A binder for this YgjP-like metallopeptidase domain-containing protein, from an Alphaproteobacteria bacterium, faces a chemically mixed surface. Numerous arginines lie among exposed backbone groups and nonpolar side chains, and any polar group that the binder covers needs a partner to replace the water it loses.

The target sequence is: MTSIISKARRSRKQPVVQLSRHHVEIDGRPLHVTLRRSARARRVQIRINPEPCSVTLVVPAHCASGLAWEFFDTHRGWIARRLARQAPLVPLRAGAEIPFAGEPHIIVHTPNMRGVVERRDGRIHVSGEAAHLGRRLEDWLKAEARQSLRAAATTHAAAFGKRPGRITVRDPKTRWGACSTAGNLSFSWRLILAPAAILDYVAAHEAAHLVEMNHSPAFWRLVRSRIDDTEAADRWLRDEGASLHRYRHEAGMPHPDNPPPADQA

The starting design, a 75-residue minibinder, is: MKKYVFSGFLADDFLREKLPKYKNFDEEEFQKWFVKYIKETSDEDISDEEGIEMFDLLSHEEFYEFFEEFIESKE

Here is the predicted structure of the unmutated complex.
Amino acid sequence: MTSIISKARRSRKQPVVQLSRHHVEIDGRPLHVTLRRSARARRVQIRINPEPCSVTLVVPAHCASGLAWEFFDTHRGWIARRLARQAPLVPLRAGAEIPFAGEPHIIVHTPNMRGVVERRDGRIHVSGEAAHLGRRLEDWLKAEARQSLRAAATTHAAAFGKRPGRITVRDPKTRWGACSTAGNLSFSWRLILAPAAILDYVAAHEAAHLVEMNHSPAFWRLVRSRIDDTEAADRWLRDEGASLHRYRHEAGMPHPDNPPPADQA
Amino acid sequence: MKKYVFSGFLADDFLREKLPKYKNFDEEEFQKWFVKYIKETSDEDISDEEGIEMFDLLSHEEFYEFFEEFIESKE
């Protein structure tokens, strides 16, 4: 059992944040609960996470866990209603509809196809065993994202007289892109699901950081020199960006990270 | 004056509200600090790649709270 965030016990200072993962049921549905114990929290709170079937129970450092769970139990109805409003997770499997460059595509299992993945005519064909389809498709989406983002970022950087360093794609929950002081760029692979103009905007944004490591007027002049309507693109990401996290190949089975304390010795 | 800023489009308004107050950081530097922190505070052996995956899985609130630890560590 591995907590993502284990606190050090070697220091005299108390850890600022402690995390544990739990699995509960609400209305017969599995729910991931992250218990976040924070020295900065003043009251118990329940927050509905952007991803489906996931909530955070925020707990002050001095609050007994039993009291925090009583608060959670008192609010089960509210939690259920909020979760029912969420857009559902879309597993990467045959028959699912996913966007690619902002356009809807249907995933088709084509076991004897000569290539691994082929996109044509509003369909994404994935070969091989059905059990591996989600992983194959996700790997392909990441490769397509890397190729498109590298091309876009390199083009924008060249317009600024710059050359990016290493370009990687990952799956961070908190950001769409980043630029290091060494000029290395990283991006969310999920940008390949967004309209092409949005992917291009994020690439230009990170490329501009090769010149200006801030968000000054000089930085924005660089971005606007490449992108016609930065406000519309930014608005799209605010309004629609969270939906890009709906598409996952691991849907359906929560990972047992930290089961609830079941056998208290 | 800011020398480093979080570069990208933060995925949530919570982070957009919070992170403008904490400028002058390099995301790669923060990630390296986080990986070191988790390896030093875990009872398990954590590889660098596992640490990076944990960093990417941070929720918006977790990211913010670790960011505050990171900034404090630079003082």

All structures and binding effects described here are computational predictions, not laboratory measurements. Each variant is compared with its parent, the best design up to that point, and substitutions are always in the binder.

## Leu57 to Ala

Leu57, in the third helix, only grazes target Lys173. Changing it to Ala is predicted to be beneficial, and this variant becomes the parent. The binder shifts, the Ala57 backbone hydrogen-bonds to Lys173, and binder Gln31 bonds to target Arg170. The smaller side chain may let the helix settle more favorably.

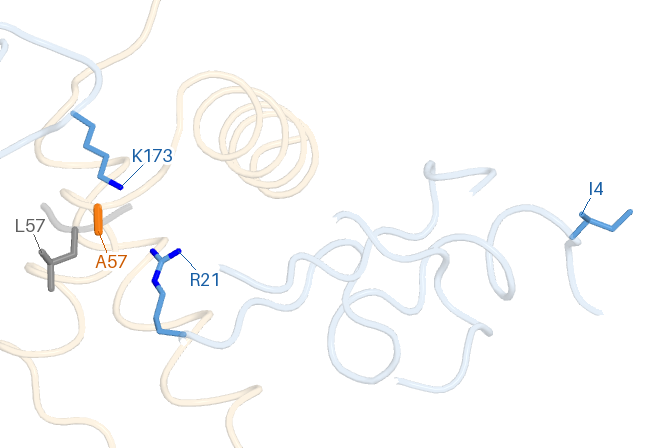
Leu57 to Ala near target Ile4, Arg21 and Lys173, with the old side chain gray, the new one orange and target residues blue. Here and below, any dashes link polar atoms that lie close in one sampled model; the description keeps to bonds found in a majority of the models.

## Ser59 to Asn

Loop residue Ser59 makes marginal contact with target Arg36 and Thr174. Asn is favored by the calculation and carried forward. It hydrogen-bonds to target Asn49 and Thr56, although binder His60 loses contacts with target Lys173 and Thr174. The longer amide probably reaches partners that a hydroxyl cannot.

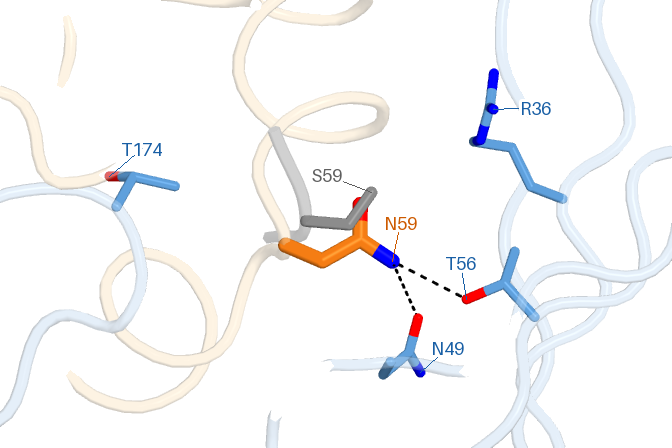
Ser59 to Asn, with target Arg36, Asn49, Thr56 and Thr174.

## Phe9 to Ile and His60 to Gly

Phe9, in the binder's strand, packs against target Trp176, Tyr201, Val202, His205 and Leu237, while His60 brushes target Thr174. The variant is expected to be a stronger binder, and both substitutions stay. Ile9 keeps the backbone hydrogen bonds and all the packing except with Leu237, and binder Phe6 gains contact with target Arg175. Neither substitution can be credited separately.

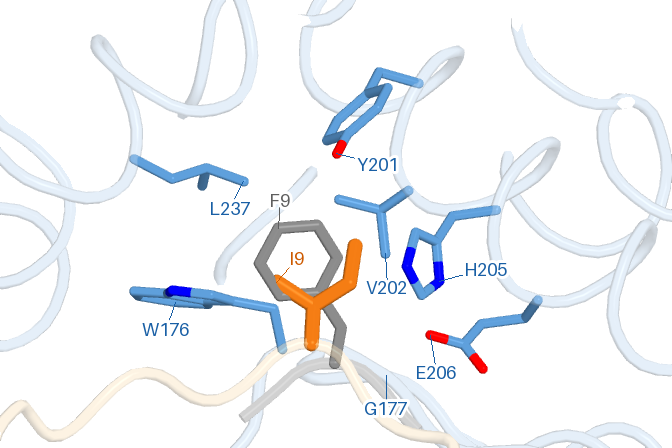
Phe9 to Ile, with target Trp176, Tyr201, Val202, His205 and Leu237.

## Val5 to Ile

Val5 lies in a loop at the fringe of target Met213, Asn214 and His215. Ile is predicted to be neutral and is not kept. It packs against Asn214 while binder Ser7 exchanges hydrogen bonds, apparently an even trade.

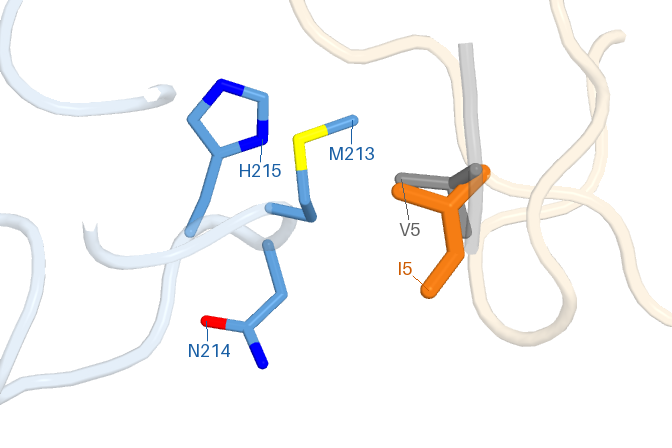
Val5 to Ile, with target Met213, Asn214 and His215.

## Phe55 to Asp and Phe66 to Trp

Phe55, in the third helix, skims target Arg170 and Arg175; Phe66, in the fourth, rests on target Val17 and Leu19. The pair is strongly disfavored by the calculation, and the parent stands. No reliable binding arrangement emerges, so contacts cannot explain the result. A charge replacing a nonpolar ring, or crowding by the indole, could be responsible.

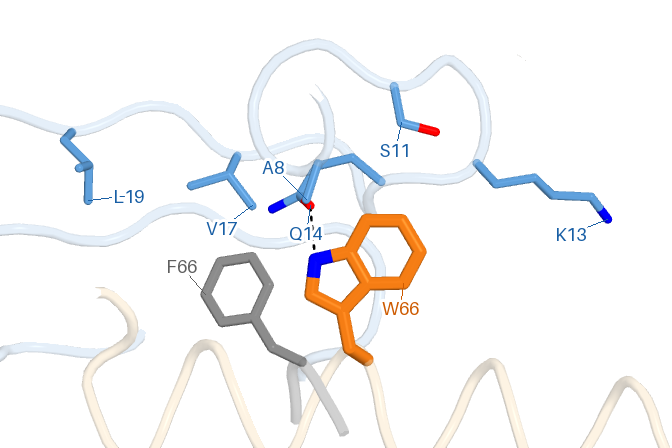
Phe66 to Trp, with target Lys13, Gln14, Val17 and Leu19.

## Val5 to His and Gln31 to Met

Val5 sits loosely beside target Met213, and Gln31, in the second helix, hydrogen-bonds to target Arg170. Together the substitutions are predicted to be beneficial, giving a new parent. Both new residues make little contact, but binder Phe6 gains packing against target Ala178, and binder Ser7 pairs its backbone with target Cys179. That pairing also appears with the neutral Ile5, so the source of the gain is unclear.

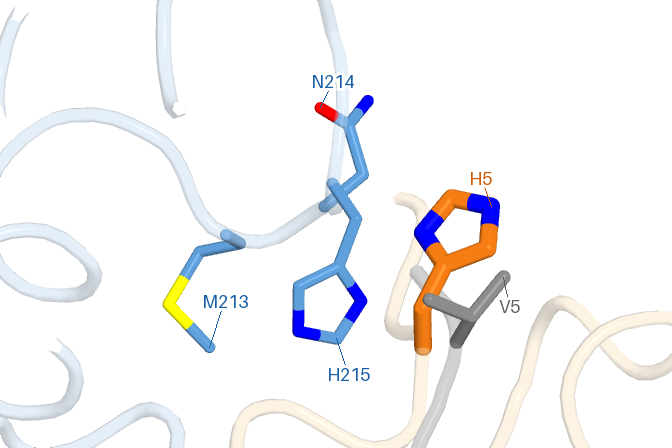
Val5 to His, with target Met213, Asn214 and His215.

## Ala11 to Pro

Loop residue Ala11 shares a backbone hydrogen bond with target Thr174 and packs against it, Arg175 and Trp176. Pro is predicted to be deleterious and is dropped. The bond disappears, the packing loosens, and binder Ser7 unpairs from target Cys179. Proline's missing amide hydrogen and constrained ring are likely causes.

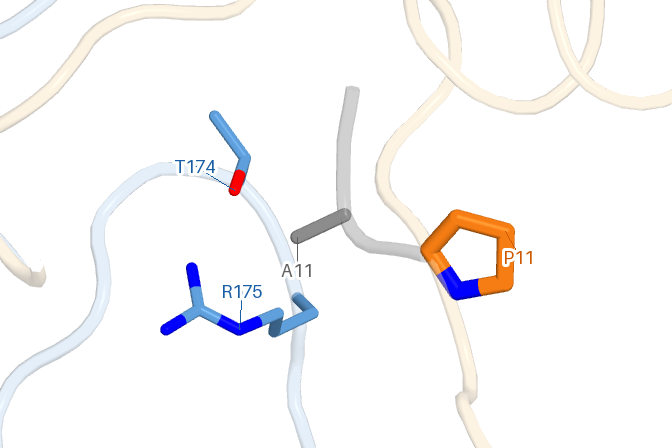
Ala11 to Pro, with the old binder overlaid on the new pose beside target Thr174 and Arg175.

## Ser7 to Arg

Ser7 pairs with the backbone of target Cys179, packs against target His209 and Met213, and hydrogen-bonds to the latter's backbone. Arg is neutral in the calculation, leaving the parent unchanged. It loses the Met213 bond but preserves the pairing and packing, which suggests that the main chain matters most here.

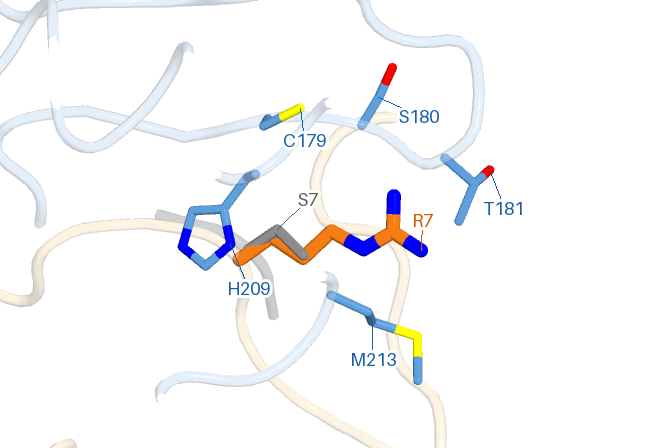
Ser7 to Arg, with target Cys179, His209 and Met213.

## Glu53 to Asp and Glu69 to Gln

Glu53 has no consistent target partner, whereas Glu69 touches target Val16 and forms a salt bridge with target Arg40. The variant is expected to bind about as well as the parent, which is retained. Gln69 keeps the packing without the bridge, perhaps tolerably because binder Glu68 and Glu72 also pair with Arg40 in the parent.

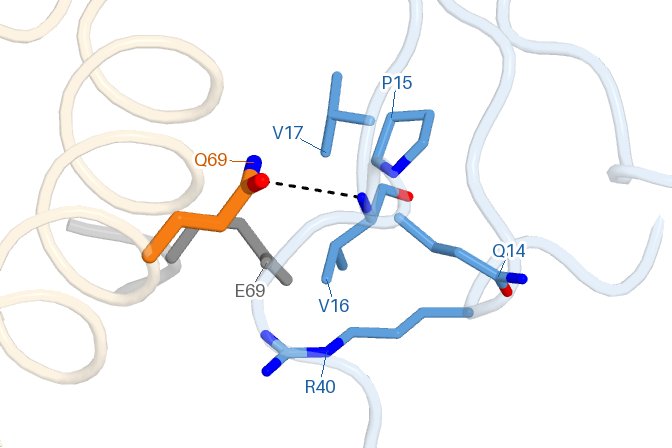
Glu69 to Gln, with target Val16 and Arg40.

## Phe6 to Arg

Loop residue Phe6 lies against target Arg175 and Ala178. The Arg variant is expected to be a weaker binder and is set aside. Arg6 contacts target Met213 instead, and binder Ser7 loses its pairing with target Cys179. A cation probably cannot replace a ring beside a target arginine.

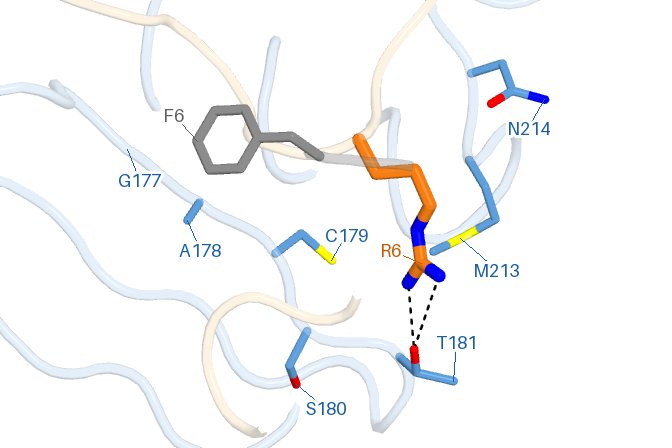
Phe6 to Arg, with target Ala178, Cys179 and Met213.

## Tyr4 to Leu

Tyr4, near the amino terminus, makes no persistent contact with the target. Leu is predicted to be neutral and is not adopted. It too finds no partner, consistent with a position outside the interface.

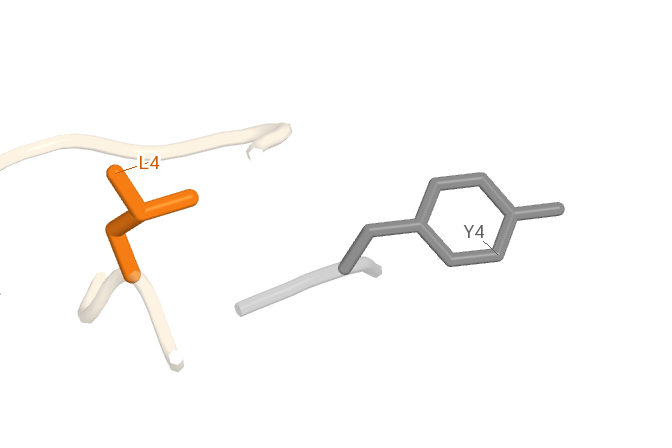
Tyr4 to Leu, with the old binder overlaid on the new pose and no target residue near enough to draw.

## Phe63 to Leu

Phe63, in the fourth helix, packs against target Arg175. Leu is disfavored by the calculation, so Phe remains. The new side chain only grazes target Thr174 and Arg175, and binder Ser7 loses its backbone pairing. A flat ring plausibly covers arginine better than a branched chain does.

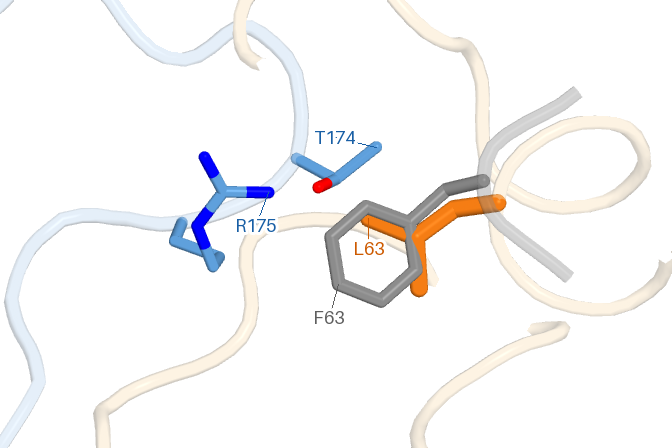
Phe63 to Leu, with target Thr174 and Arg175.

## Asp26 to Tyr and Met54 to Ala

Loop residue Asp26 touches target Ser180 and hydrogen-bonds to the backbone and side chain of target Thr181; the Met54 backbone bonds to target Arg21. The combination is predicted to be deleterious and is discarded. Tyr26 merely leans on Thr181, and Ala54 has no stable contact. Lost hydrogen bonds at either position could account for the decline.

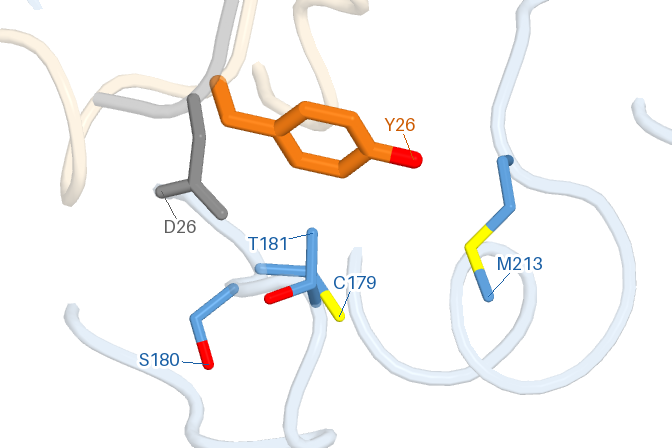
Asp26 to Tyr, with target Ser180 and Thr181.

## Glu61 to Val

Glu61, in the fourth helix, forms salt bridges with target Arg36 and Arg47. The calculation finds Val neutral, and the parent stays. Val61 still packs against Arg47 but cannot form either bridge. These ion pairs may do little more than repay the cost of shedding water.

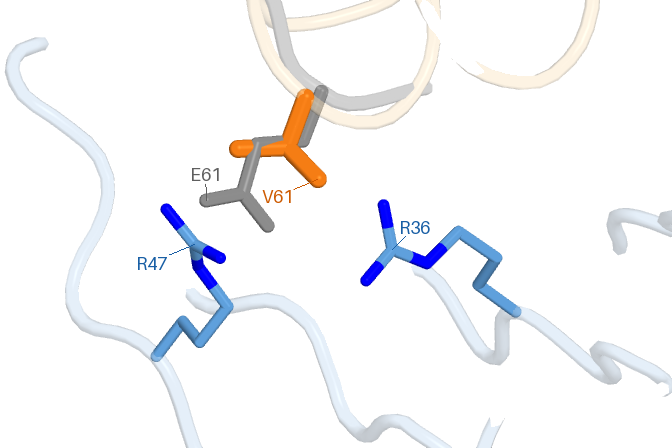
Glu61 to Val, with target Arg36 and Arg47.

## Phe63 to Tyr

The parent's Phe63 ring rests on target Arg175. Tyr is predicted to be neutral and is not carried forward. It maintains that packing, although binder Glu27 loses its bridge to target Arg170. Set beside the Leu result, this suggests that the aromatic ring is what counts.

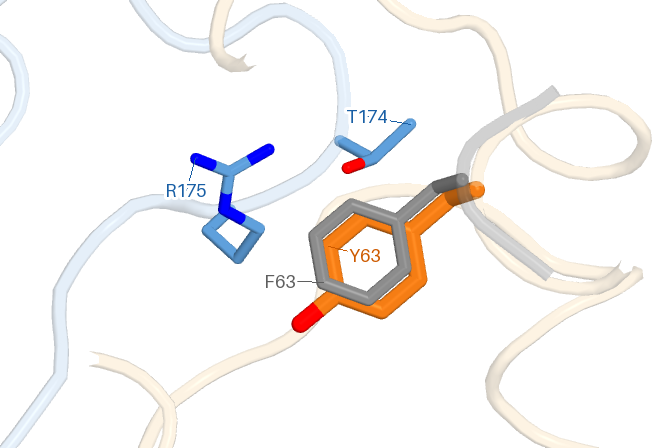
Phe63 to Tyr, with target Thr174 and Arg175.

## Asp56 to Trp

Asp56, in the third helix, forms salt bridges with target Arg170 and Arg175 and a backbone hydrogen bond with target Lys173. The Trp variant is expected to be a much weaker binder and is rejected. The indole touches both arginines, but the bridges and backbone bond vanish. This spot appears to need a compact anion, although lost charge and added bulk cannot be separated.

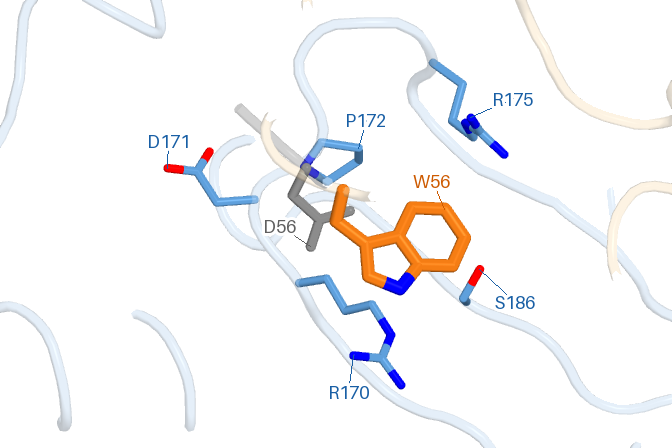
Asp56 to Trp, with target Arg170, Asp171, Pro172 and Arg175.

## Leu15 to Gly and Phe66 to Met

Leu15, in the first helix, packs against target Thr174, and Phe66 covers target Val17 and Leu19. The pair is predicted to be strongly deleterious and is not kept. Gly15 loses its contact, and Met66 reaches only Val17. Reduced packing and a helix loosened by glycine are both plausible causes.

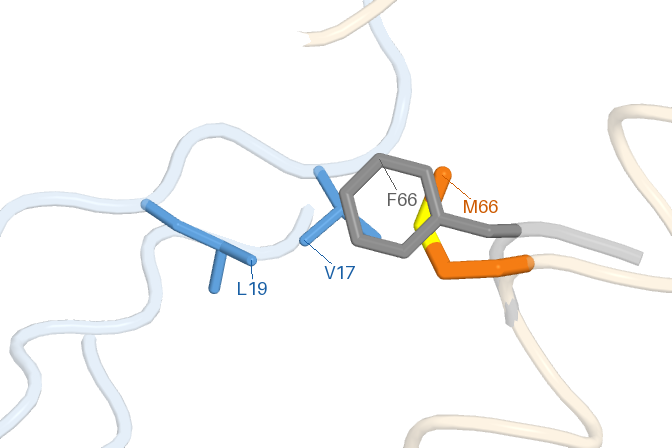
Phe66 to Met, with target Val17 and Leu19.

## What the target asks of a binder

The best design carries Val5 to His, Phe9 to Ile, Gln31 to Met, Leu57 to Ala, Ser59 to Asn and His60 to Gly. Its interface is confidently modelled, and it is expected to be a much stronger binder than the starting design.

Its sequence is: MKKYHFSGILADDFLREKLPKYKNFDEEEFMKWFVKYIKETSDEDISDEEGIEMFDALNGEEFYEFFEEFIESKE

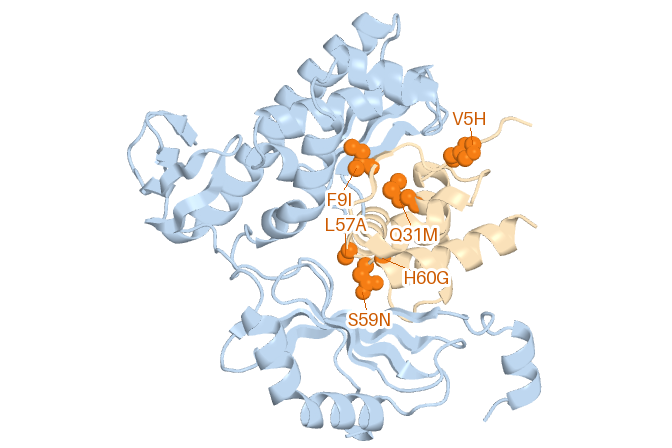
The final complex, with the target pale blue, the binder pale orange and side chains that differ from the start as orange spheres.

The predictions favor a binder whose backbone at positions 7, 9 and 11 pairs with the target between Thr174 and Cys179, with a nonpolar residue at 9 against target Trp176. Around target Arg175, they favor aromatic rings at binder positions 6 and 63 and a small carboxylate at 56. A small residue suits 57, and a hydrogen-bonding amide suits 59. Binder Leu15, Asp26, Met54, Phe55 and Phe66 seem worth preserving, though the evidence comes only from paired substitutions.

Binder positions 4 and 53 and the side chain at 7 appear tolerant, and the salt bridges at either 61 or 69 can be spared. The calculations argue against proline at 11, arginine at 6, leucine at 63 and, especially, a bulky uncharged residue at 56.